Nanobody mutations against Verticillium ubiquitin-related modifier 1

Target, ubiquitin-related modifier 1 from Verticillium: MEETSLTVEFSGGLEMLFEDQRKHAVSIPSRSEDGQPATIAHLIDHLCKNVMKDSRKELFVLDDHIRPGILVLINDADWELEGEEAYELKAGDNILFVSTLHGG

Starting nanobody, numbered sequentially like the target: QVQLVESGGGLVQPGGSLRLSCAASGFTFSLADMNWYRQVPGQGLEWVTSINAFGLTEYADSVKGRFTVSRDNPKSTVSLQMNSLKPEDTGVYYCMAITFYRTIEKHWGQGTQVTVSS

In silico complex, binder last:
Amino acid sequence: MEETSLTVEFSGGLEMLFEDQRKHAVSIPSRSEDGQPATIAHLIDHLCKNVMKDSRKELFVLDDHIRPGILVLINDADWELEGEEAYELKAGDNILFVSTLHGG
Amino acid sequence: QVQLVESGGGLVQPGGSLRLSCAASGFTFSLADMNWYRQVPGQGLEWVTSINAFGLTEYADSVKGRFTVSRDNPKSTVSLQMNSLKPEDTGVYYCMAITFYRTIEKHWGQGTQVTVSS
């Protein structure tokens, strides 16, 4: 099985769910079980199942989607510009998840 | 229904201390970001401090080093310890919760008066 290697970063307190570590080297199968290219949605599931070391999953994912109020950057671009959950992962991608601190 | 009830305000001399409390109900407190704002006489609403669901804090420059925000998730309360109070800290202090259920919503308390005067 071929894998895609990427960097995942957490900020704004989200790192607490992942051993207080900001940067993670993550390798994920390049294709899902049904043969489709791996996406941000697959990455989020992988992070919850295999990387997260805290039981408070709802601070990251709610109803199978990233919690509202978490900003997702794909190579420094807002994921809204890249297709959100459907973005196909590429080797060397940098994915940053940021929990905001206040609604000012 | 969401409720936020502030308490602990009062009259205090300059240099004194007060501890405000905000009791929350009607939402999952541990998933909410909590904020303190104040209404200073003759001025608009001013952000004072925030504490997010992870316990990370931010403070307005005017209160850094004097005010400390904390939260007690089991008791669904957020507290504001105010030390070295100055007359310019006088105002009505509001607790505000940001909830993330389906949509991002802001909920405000009714406020508690803080008066710093000789």

All structures and binding effects here came from computational prediction, not from laboratory measurement.

Trial 1. The nanobody received A53->F and L56->Q in CDR2, plus F100->E in CDR3. A53 had grazed target L59, L56 had rested on target G12, G13 and L101, and F100 had lain against target R67, P68 and G69. Predicted affinity decreased sharply. The variant could not be placed reliably on the target. Making two hydrophobic contacts polar may have been responsible, but no mutation could be singled out.

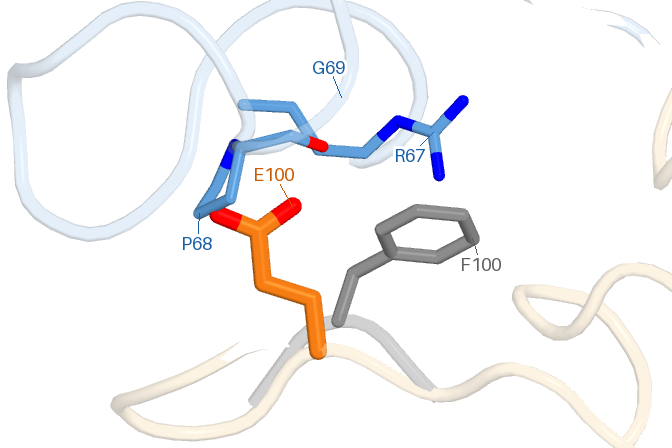
F100->E overlaid on the earlier design's pose near target R67, P68 and G69, with the old side chain gray, the new one orange and target residues blue. Only one of the repeated predictions is pictured each time, with dashes for its possible hydrogen bonds; the text counts only contacts that most of the models share.

Trial 2. E58->N changed a CDR2 glutamate that had contacted L101 and H102 in the target's C-terminal tail and hydrogen-bonded to H102. Predicted affinity decreased, and the binding geometry became uncertain. Losing a negative charge beside the histidine was one possible cause.

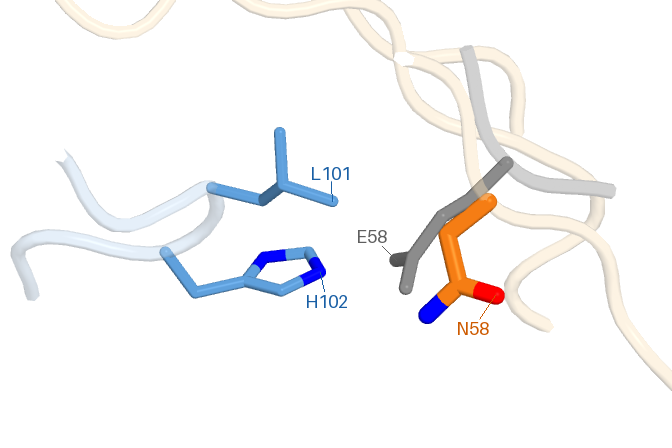
E58->N beside target L101 and H102.

Trial 3. A32->S in CDR1 was combined with I98->T and K106->N in CDR3. A32 had no consistent contact, while I98 had leaned on target G103 and K106 had brushed it. Predicted affinity increased, and all three mutations entered the baseline. None of the new residues held a stable contact, and nanobody E58 lost its hydrogen bond to target H102, so the contacts did not explain the gain.

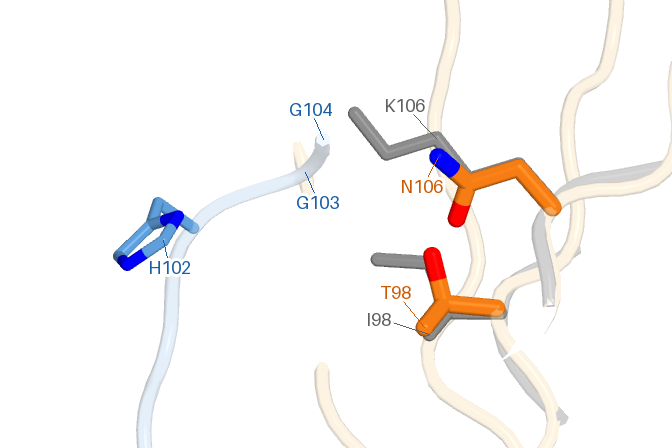
I98->T and K106->N near target H102, G103 and G104.

Trial 4. This trial combined D33->E in CDR1, F54->P in CDR2 and F100->W. D33 had skimmed target T100, F54 had nestled among target G13, L14, M16, L17, L59 and S99, and F100 had covered target P68 and G69. The result was a decrease in predicted affinity. E33 reached target L101 and bonded to the H102 backbone, nanobody N52 gained a bond to the target T100 backbone, and W100 kept the old contacts, though nanobody I104 left target P68. P54 retained only target G13 and S99, so uncovering the hydrophobic helical residues plausibly outweighed the new bonds.

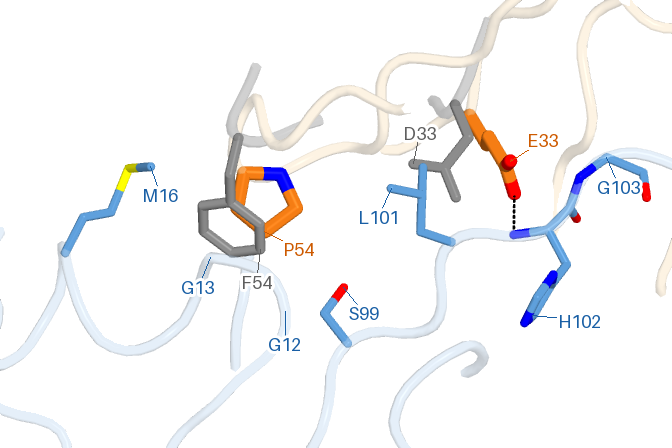
F54->P and D33->E with target G13, M16, S99, L101 and H102.

Trial 5. F54->N alone put a small amide in place of the ring that had sat against target L14, M16, L17 and L59. Predicted affinity decreased steeply, and no dependable complex emerged. Asparagine was probably too small and polar for that greasy patch.

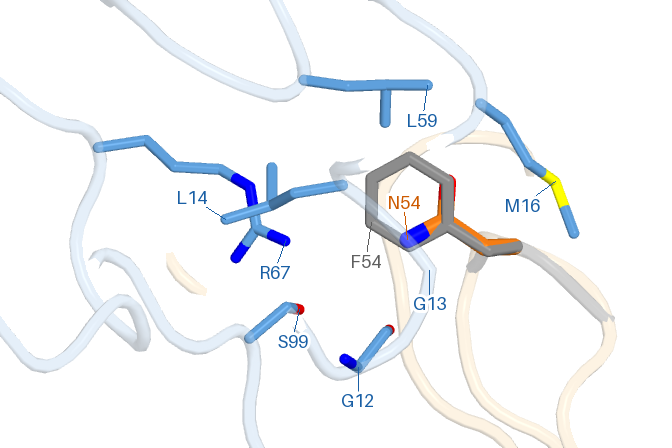
F54->N overlaid on the earlier design's pose, among target G13, L14, M16 and L59.

Trial 6. F54->L gave the same hydrophobic patch an aliphatic side chain. There was a large decrease in predicted affinity, with no trustworthy binding geometry. Hydrophobicity alone seemed insufficient, pointing to phenylalanine's size and flat shape. Why the proline variant had suffered less was unclear, though it carried other mutations.

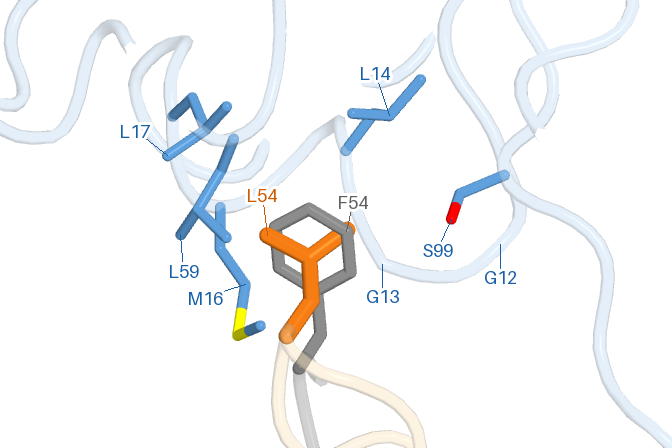
F54->L among target L14, M16, L17 and L59.

Trial 7. A53->L was paired with N106->T. A53 had only just reached target L59, and N106 had no regular partner. Predicted affinity increased, making this the new baseline. L53 settled against target L59 and R67, nanobody L31 gave up target L59, and T106 made no lasting contact. Leucine plausibly filled space beside the arginine's aliphatic stem, although the two mutations were not separated.

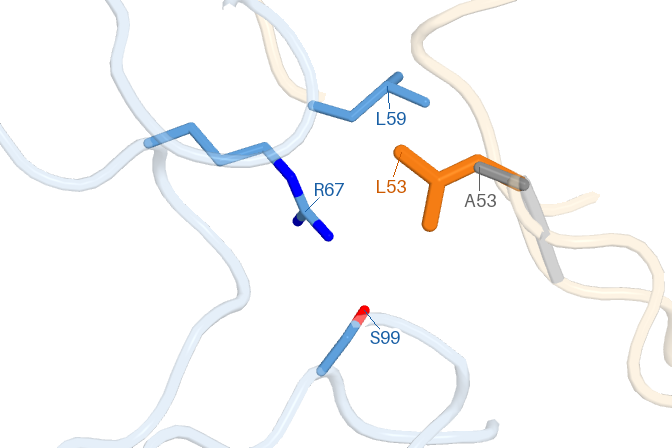
A53->L near target L59, R67 and S99.

Trial 8. E58->D shortened the acid then resting on target L101, and F100->Y added a hydroxyl to the ring over target P68 and G69. Predicted affinity was essentially unchanged, and the baseline stayed. D58 touched target H102 instead, Y100 kept the same partners, and framework W47 lost target G103. Preserving the charge and the ring probably made the pair tolerable.

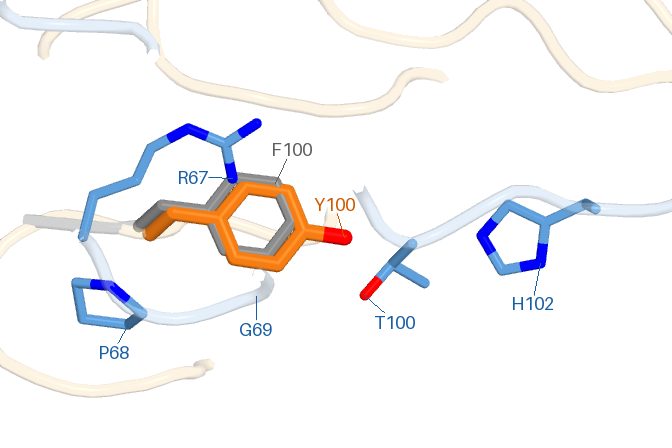
F100->Y beside target R67, P68 and G69.

Trial 9. N52->Q in CDR2 came with F100->L. N52 had hydrogen-bonded to the target G12 backbone and touched target L101, while F100 had covered target P68 and G69. Predicted affinity decreased. Q52 kept those contacts and added bonds to target S99, and nanobody L31 and D33 picked up target L59 and L101, respectively. L100, however, only skimmed target L62, R67, P68 and H102. Losing a flat ring against proline and glycine may have cost more than the extra bonds returned.

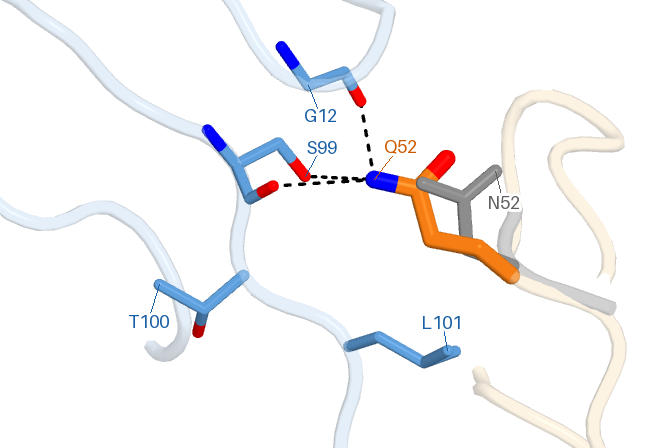
N52->Q with target G12, S99, T100 and L101.

Trial 10. L53->K replaced the leucine lying against target L59 and R67. This decreased predicted affinity. K53 kept L59 but lost R67, which now bonded to the nanobody F100 backbone, and nanobody L31 regained target L59. A positive charge probably sat poorly beside the arginine.

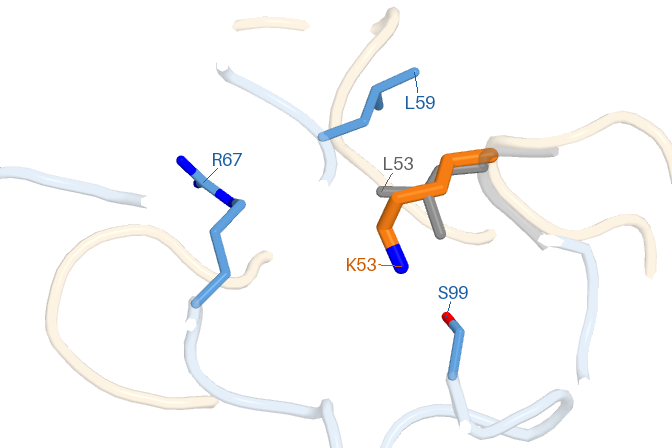
L53->K near target L59, R67 and S99.

Trial 11. L56->S shrank the side chain spanning target G12, G13 and L101. Predicted affinity decreased substantially. S56 kept only a faint contact with L101. Glycines leave their backbone exposed, and a larger nonpolar side chain was probably needed to cover it.

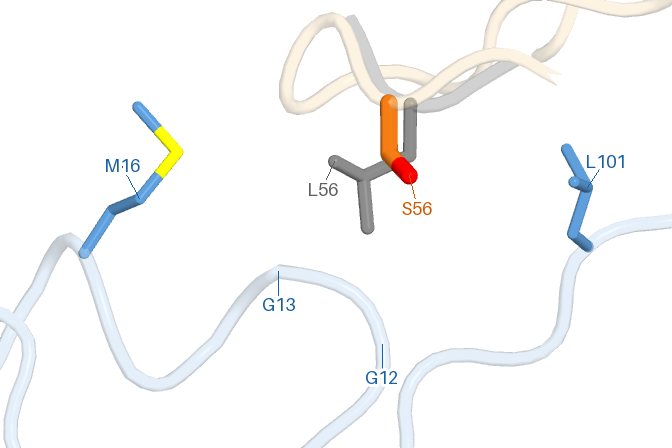
L56->S beside target G12, G13 and L101.

Trial 12. D33->N was combined with the reversions L53->A and T98->I. In the baseline, D33 and T98 both touched target H102, and L53 touched target L59 and R67. Predicted affinity decreased. N33 bonded to the backbone of target T100 and L101, nanobody N52 and E58 gained bonds to the tail, and I98 contacted target H102 and G103. A53 hardly reached its partners, and nanobody W47 and I104 lost target G103 and P68, respectively. Weaker packing may have outweighed the new bonds.

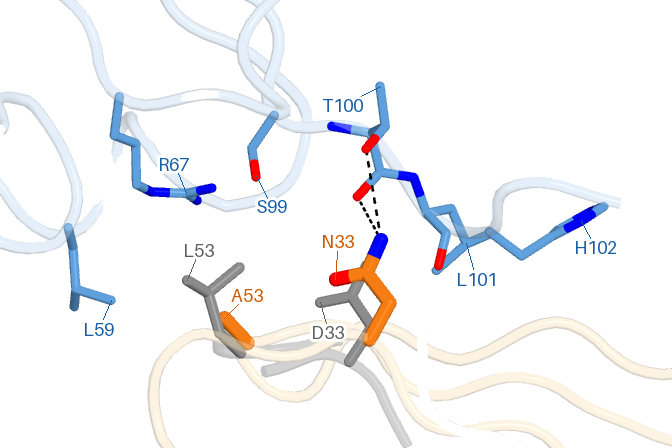
D33->N and L53->A with target L59, R67, T100, L101 and H102.

Trial 13. L53->Y put an aromatic ring where leucine had met target L59 and R67. A decrease in predicted affinity followed. Y53 touched L59 and bonded to its backbone but lost R67. Nanobody F100 gained a backbone bond to target R67 while slipping off P68, suggesting that the bulky ring disturbed the neighboring packing.

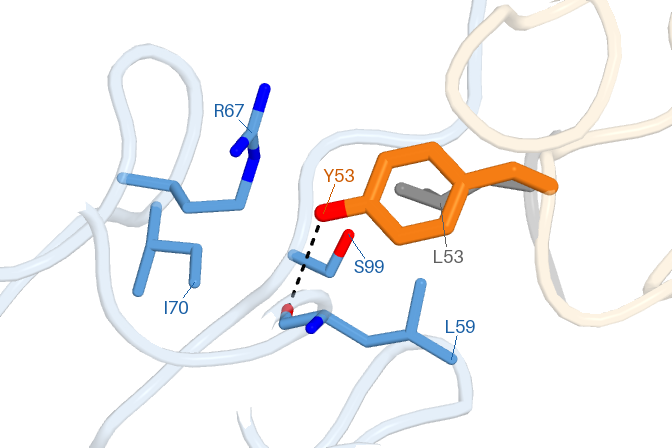
L53->Y near target L59, R67 and I70.

Trial 14. L56->S was tried with R102->F in CDR3. L56 had covered target G12, G13 and L101, and R102 had brushed target P68. Predicted affinity decreased heavily. S56 hardly touched the leucine's partners, F102 only grazed target D63 and P68, and nanobody L31 lost target E58. Given trial 11, the serine was probably enough to explain the drop.

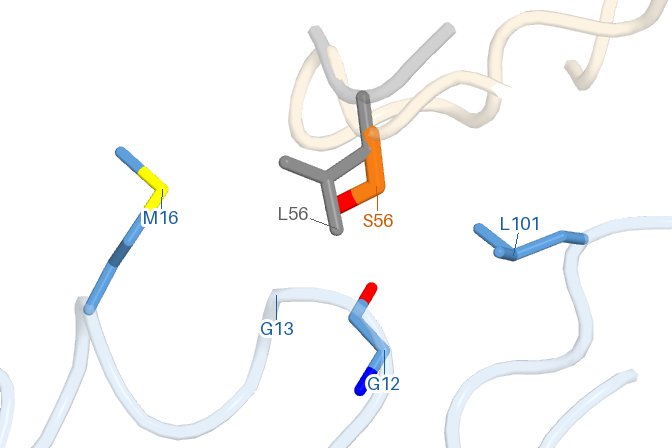
L56->S with target G12, G13, M16 and L101.

Trial 15. F54->D placed an acid where the ring had met target L14, M16, L17 and L59. Predicted affinity decreased greatly, and the nanobody's position became unreliable. Burying a charge among nonpolar side chains is costly, which probably compounded the loss of the ring.

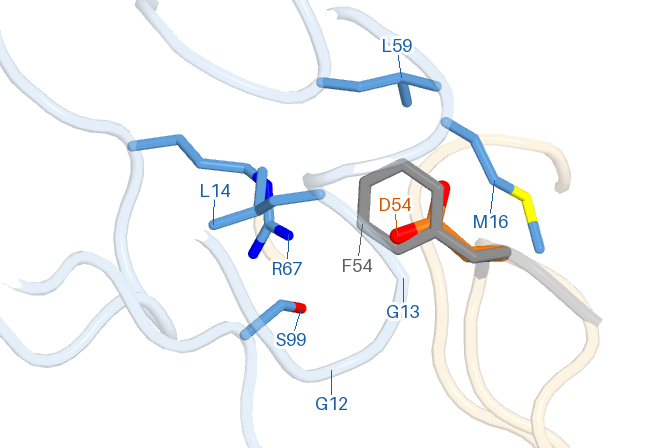
F54->D overlaid on the earlier design's pose, among target G13, L14, M16 and L59.

Trial 16. D33->N alone neutralized the aspartate resting against target H102. Predicted affinity increased, and the mutation joined the baseline. N33 hydrogen-bonded to the target T100 side chain and to the backbone of T100 and H102. Nanobody N35, N52 and E58 also gained bonds, to target G103, T100 and H102 respectively, while W47 lost target G103. Unlike aspartate, asparagine can donate hydrogen bonds, which likely suited the tail's exposed backbone. This also suggested that the reversions had caused the loss in trial 12.

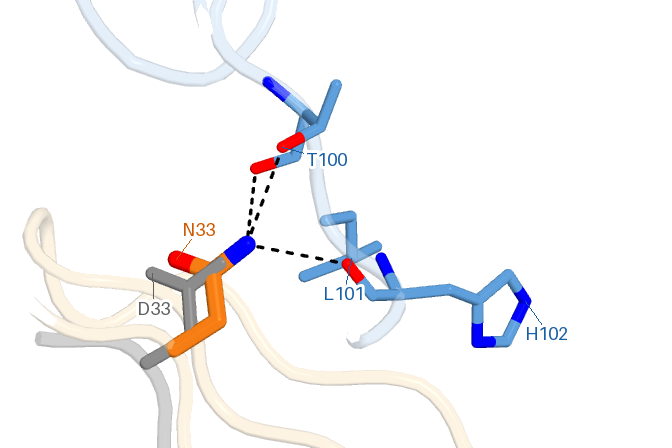
D33->N beside target T100, L101 and H102.

Trial 17. S50->D in CDR2 was combined with F54->W and F100->R. S50 had lightly touched target L101 and H102, F54 had filled the hydrophobic patch, and F100 had covered target P68 and G69. Predicted affinity decreased drastically, leaving no credible complex. Tryptophan may have been too large, or either new charge poorly placed, but the causes could not be separated.

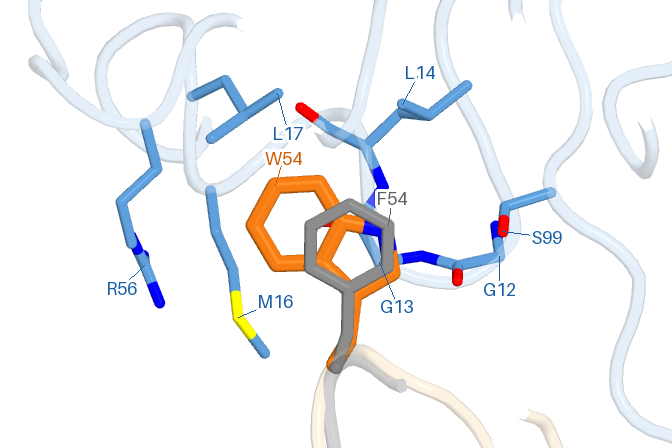
F54->W among target G13, L14, M16 and L17.

Trial 18. F54->E and F100->H replaced the rings on the target's hydrophobic patch and its P68–G69 loop, respectively. The decrease in predicted affinity was large, and the complex could not be modelled with confidence. By analogy with F54->D, the acid was the likelier cause, although histidine was never tested alone.

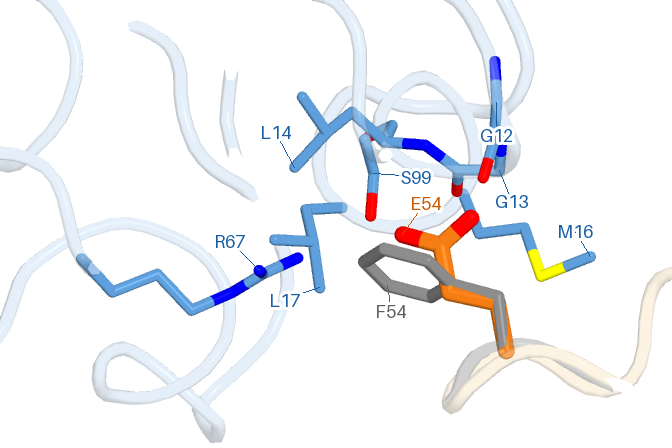
F54->E among target G13, L14, M16 and L17.

The best design came from trial 16 and differed from the start by A32->S, D33->N, A53->L, I98->T and K106->T. Its predicted affinity was far higher, and its interface was modelled with confidence.

Final nanobody: QVQLVESGGGLVQPGGSLRLSCAASGFTFSLSNMNWYRQVPGQGLEWVTSINLFGLTEYADSVKGRFTVSRDNPKSTVSLQMNSLKPEDTGVYYCMATTFYRTIETHWGQGTQVTVSS

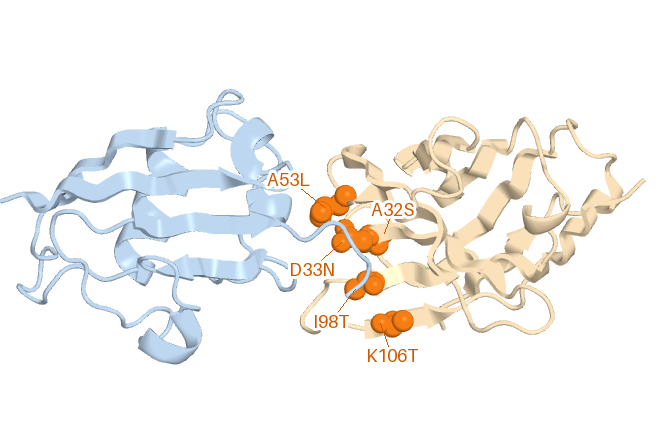
The final complex, with the target pale blue, the nanobody pale orange and side chains that differ from the start as orange spheres.

Against this target, the predictions favored a hydrophobic CDR2. Nanobody F54 was the apparent anchor on target L14, M16, L17 and L59, and no variant replacing it kept pace. L56 covered target G12 and G13, while L53 supplied a medium-sized nonpolar contact with target R67. In CDR3, an aromatic ring at 100, phenylalanine or probably tyrosine, suited target P68 and G69, with nanobody I104 alongside.

Along the target's tail, from T100 to G103, the predictions favored neutral hydrogen-bonding side chains, namely nanobody N33, N35, N52 and T98, together with an acid at 58 near target H102. They disfavored replacing F54, shrinking L56 to serine, putting lysine or tyrosine at 53, and giving up hydrophobic packing for extra hydrogen bonds.